# Side-chain swaps in a nanobody against a response regulator

The target is a response regulator from Acetobacteraceae.

Target sequence: MTCDVLVLDDDELVLDVMVQALEDAGYAVQMAENAATALEYIEGSEPCQVVLTDINLGEPLNGFAVIERTRIARPDIKVIYYSGLPSNWHGRALGQQERRLNKPFRFEELLRVMEDLKVWPSNPPTLGRARTTF

Starting nanobody, numbered sequentially rather than by an antibody scheme: QVQLVESGGGLVQAGGSLRLSCGASGTISSNYNAGWYRQASGKQRELVASISSSGRTAYADSVKGRFTISRDNAKNTVYLQMNSLKPEDTAVYYCKATESTSGRISRYWGQGTQVTVSS

Computed backbone of the complex, before any changes:
Amino acid sequence: MTCDVLVLDDDELVLDVMVQALEDAGYAVQMAENAATALEYIEGSEPCQVVLTDINLGEPLNGFAVIERTRIARPDIKVIYYSGLPSNWHGRALGQQERRLNKPFRFEELLRVMEDLKVWPSNPPTLGRARTTF
Amino acid sequence: QVQLVESGGGLVQAGGSLRLSCGASGTISSNYNAGWYRQASGKQRELVASISSSGRTAYADSVKGRFTISRDNAKNTVYLQMNSLKPEDTAVYYCKATESTSGRISRYWGQGTQVTVSS
Repeated sequence: MTCDVLVLDDDELVLDVMVQALEDAGYAVQMAENAATALEYIEGSEPCQVVLTDINLGEPLNGFAVIERTRIARPDIKVIYYSGLPSNWHGRALGQQERRLNKPFRFEELLRVMEDLKVWPSNPPTLGRARTTF
Repeated sequence: QVQLVESGGGLVQAGGSLRLSCGASGTISSNYNAGWYRQASGKQRELVASISSSGRTAYADSVKGRFTISRDNAKNTVYLQMNSLKPEDTAVYYCKATESTSGRISRYWGQGTQVTVSS
């Protein structure tokens, strides 16, 4: 099973809308509501090209910690972090294959970051692009 | 198996109002998220409004202040009140429900209801 993007977010509404927008844009998407589910995907399925994760997951294991564990198994995984809290970035240096998005962001901004990381949709759409803000 | 049925679409003059309903049949938990999407001819389907199981809402910028999403959990029904309709709102409106249990996510779509706004 092909995966382009794994989306990790504990906010059910954000997750639902973001995954739908990504699928409509032609990405093959897996979704996780919590750290445990995300790690199961990483360890048990075909690798996704990128992990798109909120930093605050409403649990002790935050998005940075999930990626730290992911990198043990997948050192070259690409990552896009997003957050509405500027303090989450304090003292944090991003790697070459990592990007950040500050909430609120438009879906077009996410697509530009995907393009910059060279993460392309497996099934490019035949219709116009979605116009959604996250 | 869950089935979503939309109703309330139709033809209306600009400035008018419509109320869409989305009833969920079958065995769905009361803990589902729902949303309304629309697709105009030749365009990609877009989010209109969404509502979480706890009642948090979100709206597309193009409909803020005109549309209101709501839910009645006793009836497993989600509503979209559409006021001050414009010709640009003409589209097929689809209801979506998303149910999450133990990290598995089930997504359900209705077959759509046409809304046509004449100038």

Every structure and binding effect described here was computed, not measured.

## 1. Positions 50, 105 and 107

The first mutant combined S to A at position 50 in CDR2 with I to E at 105 and R to K at 107 in CDR3. The old residues touched target L13, M31 and E23, respectively. The target was predicted to find this mutant a looser partner, so the starting nanobody remained the working design. No reliable pose emerged to show why.

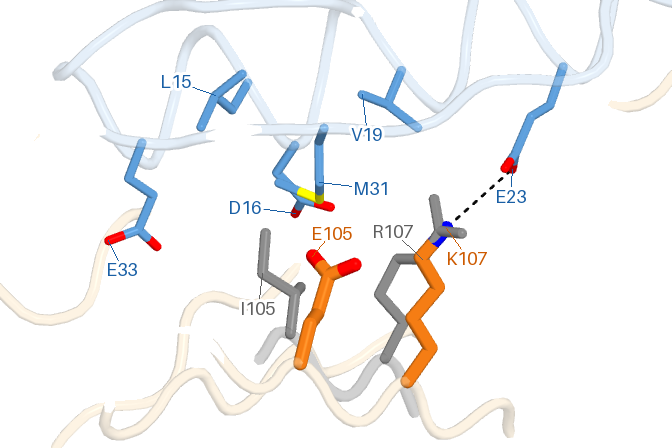
The swaps at 105 and 107, with old side chains gray, new ones orange and target residues, including M31 and E23, blue. Only one of the repeated predictions is pictured each time, with dashes for its possible hydrogen bonds; only those that persist from model to model count as bonds in the text.

## 2. Position 100

The swap was S to K at position 100 in CDR3, where serine hydrogen-bonded to target E33. Predicted affinity rose, and this became the working design. Lysine lay against E33 and formed a salt bridge, suggesting that a long, positive side chain suited this acidic spot.

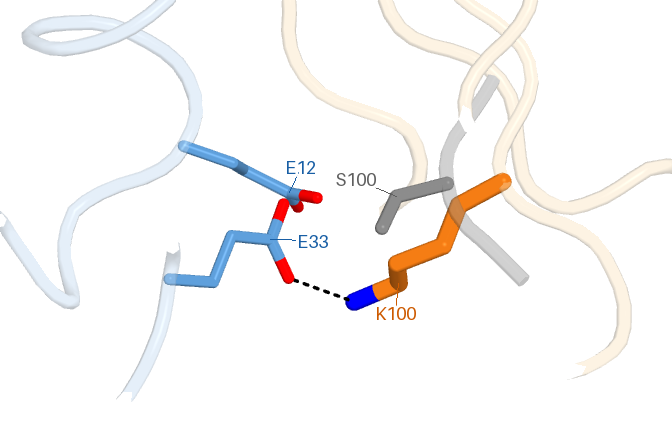
S to K at 100, with target E12 and E33.

## 3. Positions 50, 56 and 100

This mutant carried S to D at position 50, R to N at 56 and K to F at 100. S50 grazed target L13 and V17, while R56 and K100 formed salt bridges with target D11 and E33. The modelled interaction was greatly weakened. The pose was uncertain, but removing two positive charges and adding a negative one plausibly clashed with this acidic surface.

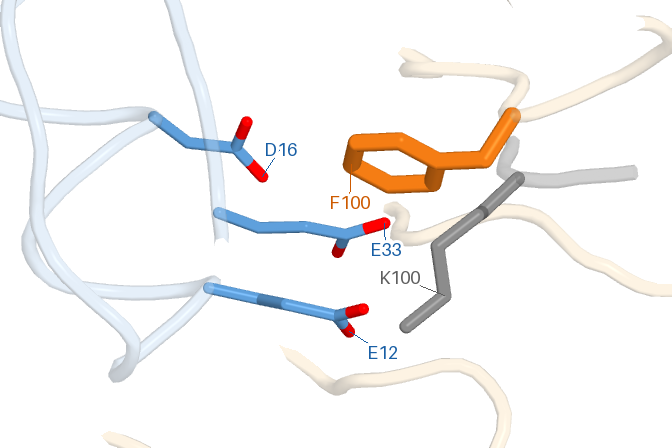
K to F at 100, with target E12, D16 and E33.

## 4. Positions 56, 96 and 100

Next came R to H at position 56, K to I at 96 and K to R at 100, replacing the salt-bridge partners of target D11, D16 and E33. K96 also hydrogen-bonded to target Q20. These swaps left the predicted hold much looser. No dependable pose was found, though lost charge at 56 and 96 is a reasonable suspect.

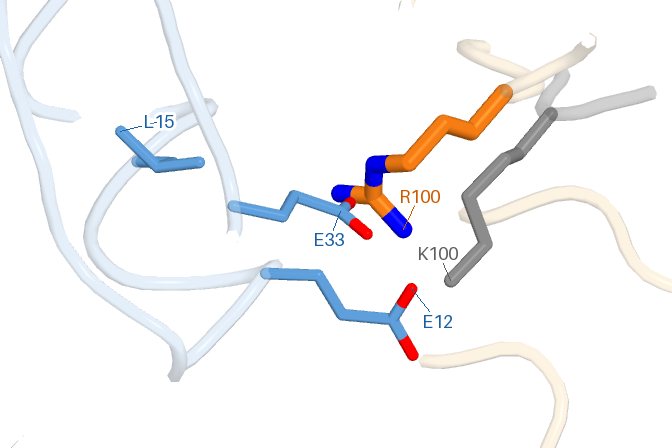
K to R at 100, overlaid on the earlier design's pose, with target E12, L15 and E33.

## 5. Positions 51 and 52

CDR2 received I to V at position 51 and S to D at 52. I51 brushed target L13, and S52 rested against it. According to the model, the pair likely diminished binding. Both contacts persisted, but aspartate brought negative charge near target E12, which may have repelled it.

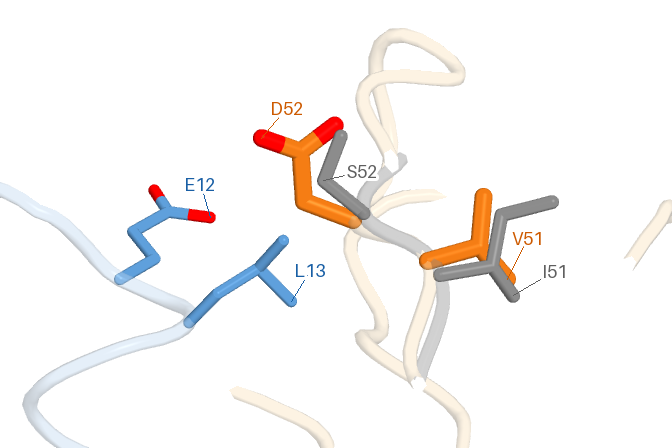
I to V at 51 and S to D at 52, with target E12 and L13.

## 6. Positions 33, 51 and 107

This mutant joined N to S at position 33 in CDR1, I to V at 51 and R to G at 107. N33 touched target E12 and L13, I51 grazed L13, and R107 paired with target E23. The prediction was a looser partnership. S33 touched target E12 and hydrogen-bonded to target D16, while G107 made no lasting contact. Glycine's flexibility might have unsettled CDR3, but no swap was isolated.

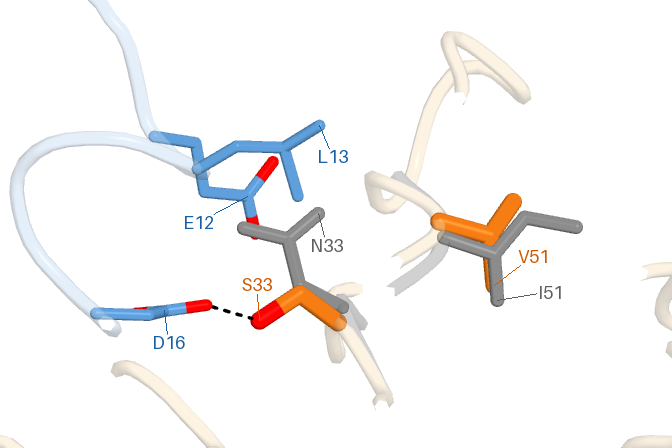
N to S at 33 and I to V at 51, with target E12, L13 and D16.

## 7. Position 52

The binder was modified through S to M at position 52, beside target L13. Computed affinity held about steady, and serine stayed. Methionine touched both E12 and L13 of the target, so there seemed to be room for a larger neutral side chain, but little reward.

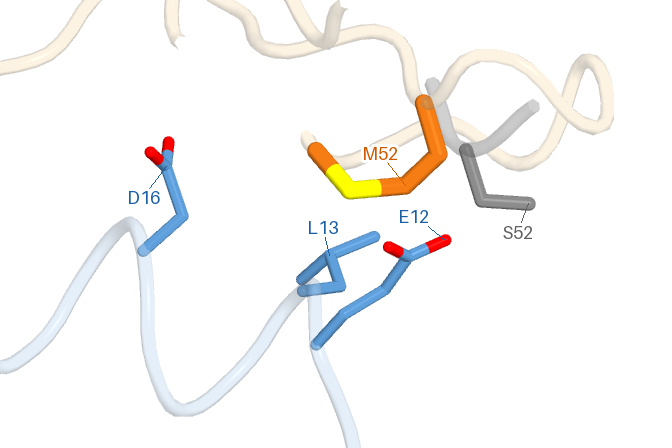
S to M at 52, with target E12, L13 and D16.

## 8. Position 56

R to K at position 56 altered the CDR2 residue paired with target D11. In this variant the modelled interaction was essentially preserved, and the working design went unchanged. Lysine kept the salt bridge, suggesting that either positive residue could serve.

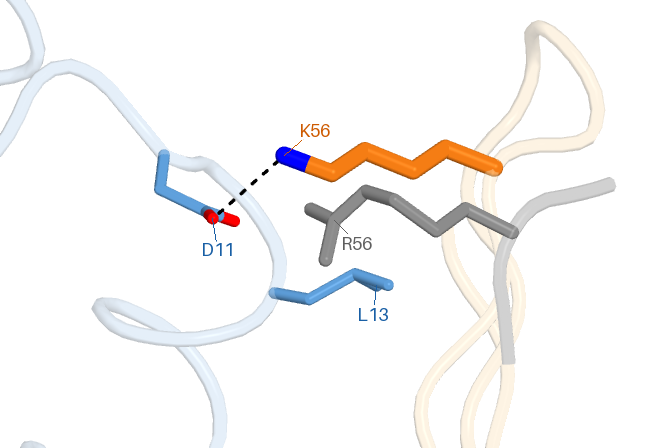
R to K at 56, with target D11 and L13.

## 9. Positions 58 and 103

A to L at position 58 in CDR2 and G to Y at 103 in CDR3 replaced residues lacking stable target contacts. They left the predicted hold tighter, and both were kept. L58 reached target V17, plausibly burying more hydrophobic surface. Y103 made no consistent contact in this pose, though its contribution could not be excluded.

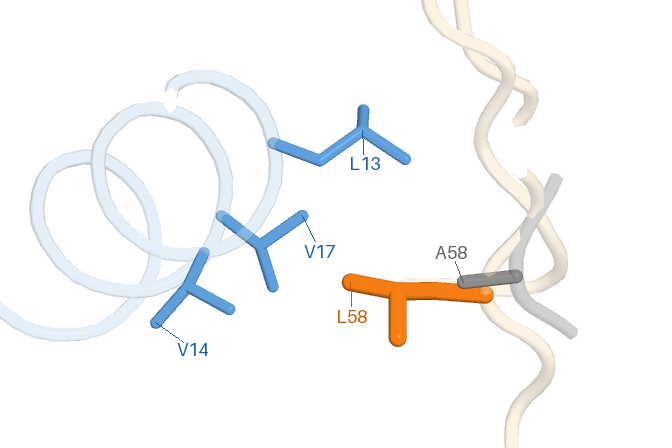
A to L at 58, with target L13, V14 and V17.

## 10. Positions 98, 102 and 104

CDR3 took T to S at position 98, S to R at 102 and R to K at 104. Only T98 had engaged the target, at D16. The model indicated little effect on binding, and the mutant was set aside. S98 kept a hydrogen bond to target D16, R102 paired with target E40, and K104 reached target V29 and Q30. Losses elsewhere, including binder R45's salt bridge to target D24, may have offset these gains.

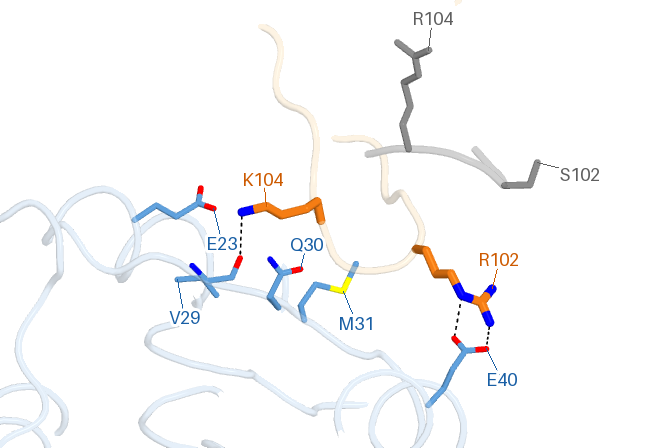
S to R at 102 and R to K at 104, with the old binder overlaid on the new pose near target V29, Q30 and E40.

## 11. Positions 98, 104 and 107

T to S at position 98 and R to K at 104 returned, now with R to S at 107, the partner of target E23. The target was predicted to find this a tighter partner, and all three swaps were carried forward.

S107 only grazed target Q20, while S98 and K104 repeated their contacts from the previous mutant. Binder Y103 now leaned on target Q30 and formed a backbone-to-backbone hydrogen bond with target M31. The loop may have seated better, outweighing the lost salt bridge.

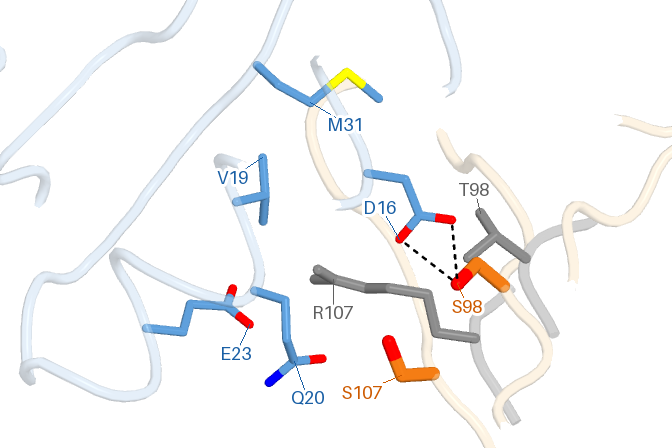
T to S at 98 and R to S at 107, with target D16, Q20 and E23.

## 12. Positions 96, 100 and 103

The swaps were K to S at positions 96 and 100, and Y to S at 103. K96 had engaged target D16 and Q20, and K100 target M31 and E33. Y103 had nestled against target Q30, T37 and Y41 while hydrogen-bonding to M31 and E40. Predicted affinity fell sharply. No trustworthy pose resulted, but serines were probably too short to replace these side chains.

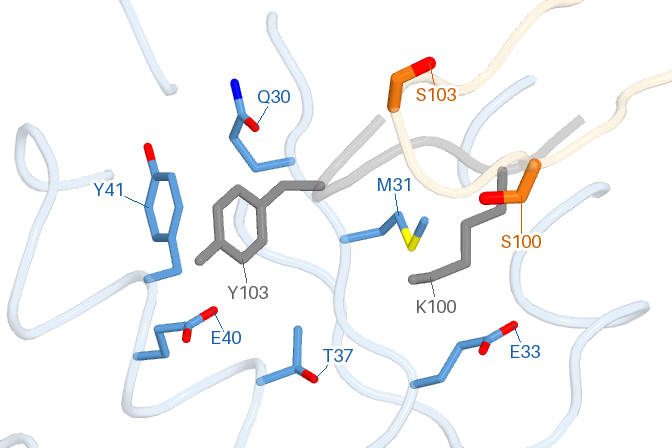
K to S at 100 and Y to S at 103, overlaid on the earlier pose, with target M31, E33, E40 and Y41.

## 13. Position 103

Y to R at position 103 changed only the tyrosine lying against target Q30, T37 and Y41. The computed interaction was weakened. Arginine formed a salt bridge with target E40 and touched Y41, but lost the other contacts, including the backbone bond. Aromatic shape apparently mattered more here than complementary charge.

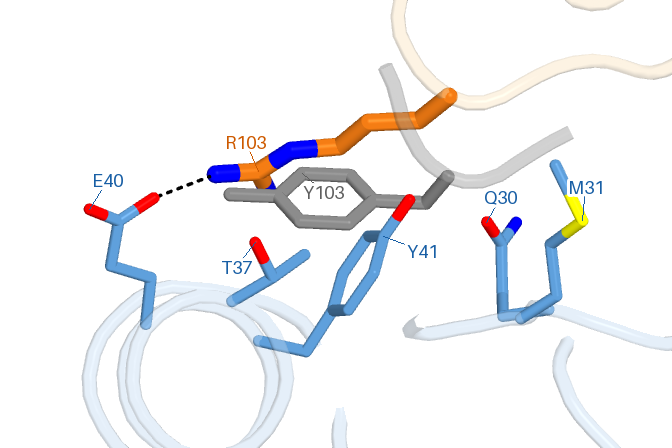
Y to R at 103, with target Q30, M31, T37, E40 and Y41.

## 14. Positions 51 and 103

I to Y at position 51, which skimmed target L13, accompanied Y to T at 103, in the patch around target T37. The pair left the expected hold looser. Y51 still only skimmed L13, and T103 scarcely reached target Q30 and M31, again suggesting that the ring at 103 was missed.

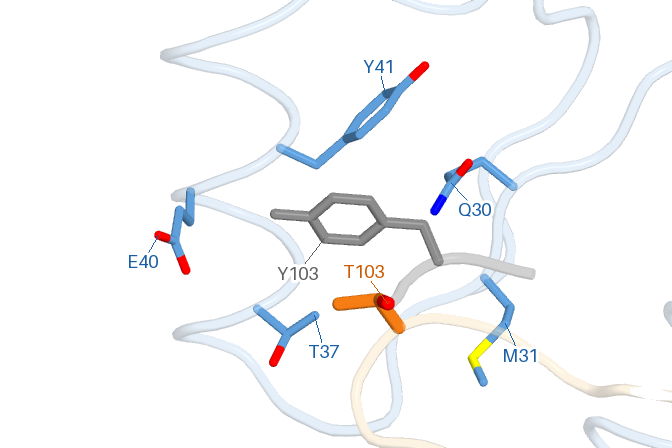
Y to T at 103, with target Q30, M31, T37, E40 and Y41.

## 15. Positions 34, 56 and 102

This mutant combined A to M at position 34 in CDR1, R to K at 56 and S to R at 102. A34 had no stable target contact, R56 engaged target D11 and L13, and S102 brushed target M31. By the model's account, the swaps likely enhanced binding, and all entered the working design. K56 kept both contacts, and R102 gained a salt bridge to target E40. That bridge is a plausible cause, although M34, still without target contacts, could have acted indirectly.

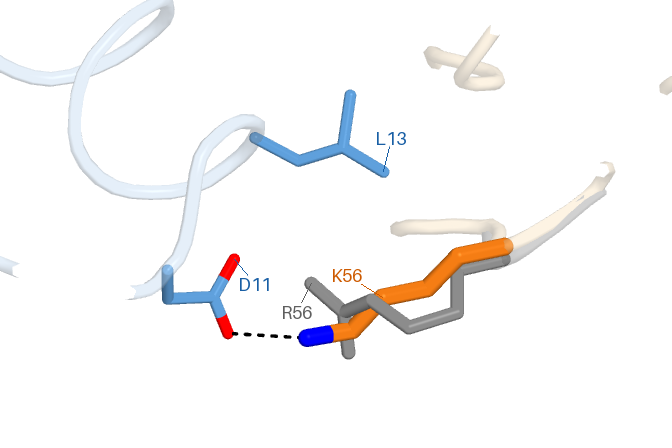
R to K at 56, with target D11 and L13.

## 16. Positions 102, 103 and 107

CDR3 received R to N at position 102, Y to K at 103 and S to W at 107. R102 and Y103 had both engaged target E40, and S107 had hydrogen-bonded to target Q20. The prediction was a far looser partnership. W107 lay against target D16 and M31, but N102, K103 and neighbouring K104 lost their contacts, suggesting that this stretch of loop had disengaged.

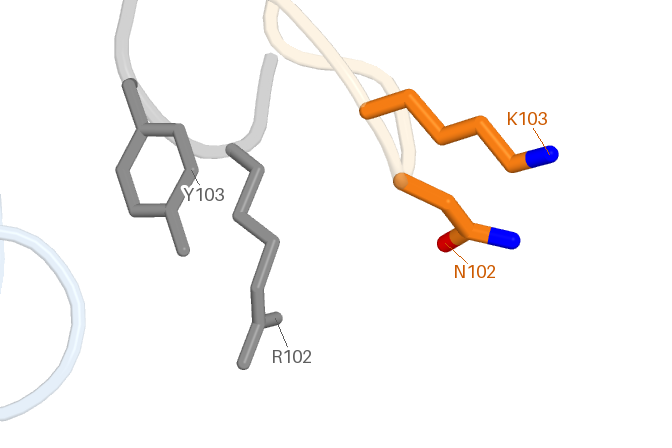
R to N at 102 and Y to K at 103, with the old binder overlaid on the new pose and no target residue near enough to draw.

## 17. Position 106

S to E at position 106 changed a CDR3 residue with no persistent target contact. Predicted affinity held roughly steady, and the swap was not kept. Glutamate found no partner either, which may explain why its charge was tolerated.

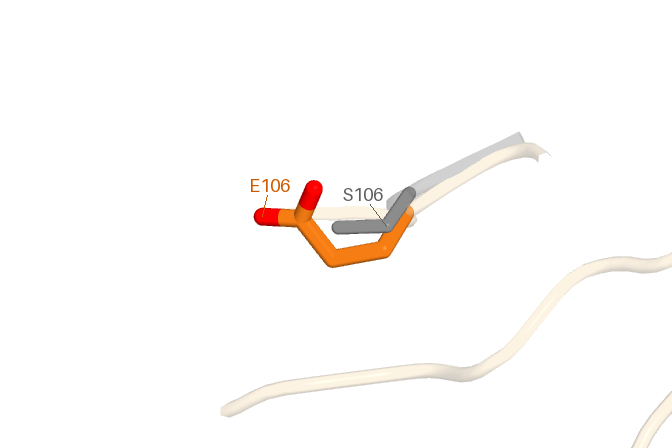
S to E at 106, with no target residue near enough to draw.

## What this target wants from a binder

The best design was mutant 15, predicted to bind far better than the start, with a confidently modelled interface. It carried M34, K56, L58, S98, K100, R102, Y103, K104 and S107.

Final sequence: QVQLVESGGGLVQAGGSLRLSCGASGTISSNYNMGWYRQASGKQRELVASISSSGKTLYADSVKGRFTISRDNAKNTVYLQMNSLKPEDTAVYYCKASEKTRYKISSYWGQGTQVTVSS

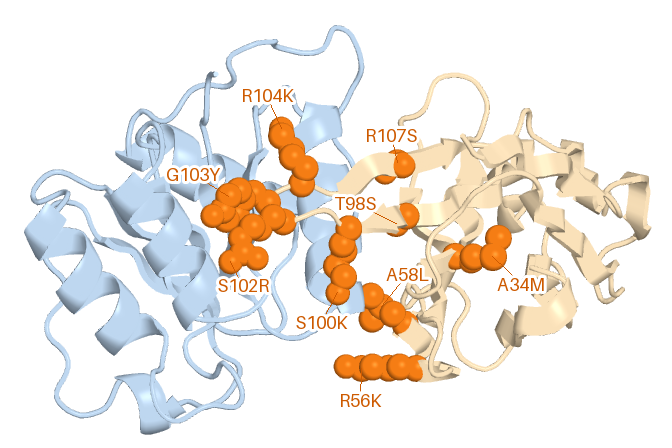
The final complex, with the target pale blue, the binder pale orange and side chains differing from the start as orange spheres.

The predictions favor positive side chains facing the target's acids: K or R at 56 for D11, K96 for D16, K100 for E33 and probably R102 for E40. At 103 they favor tyrosine, lying against target Q30, T37 and Y41. Hydrophobic L47 and L58 cover target V17, framework Y37 and W109 meet target Q20, and small polar residues suffice at 98 and 107, although these were never tested singly.

The predictions disfavor stripping the positive charges at 56, 96 and 100, replacing Y103, and adding acidic residues at 50, 52 or 105. Of these cautions, only the one about Y103 is backed by a mutant that lost predicted affinity through a single swap.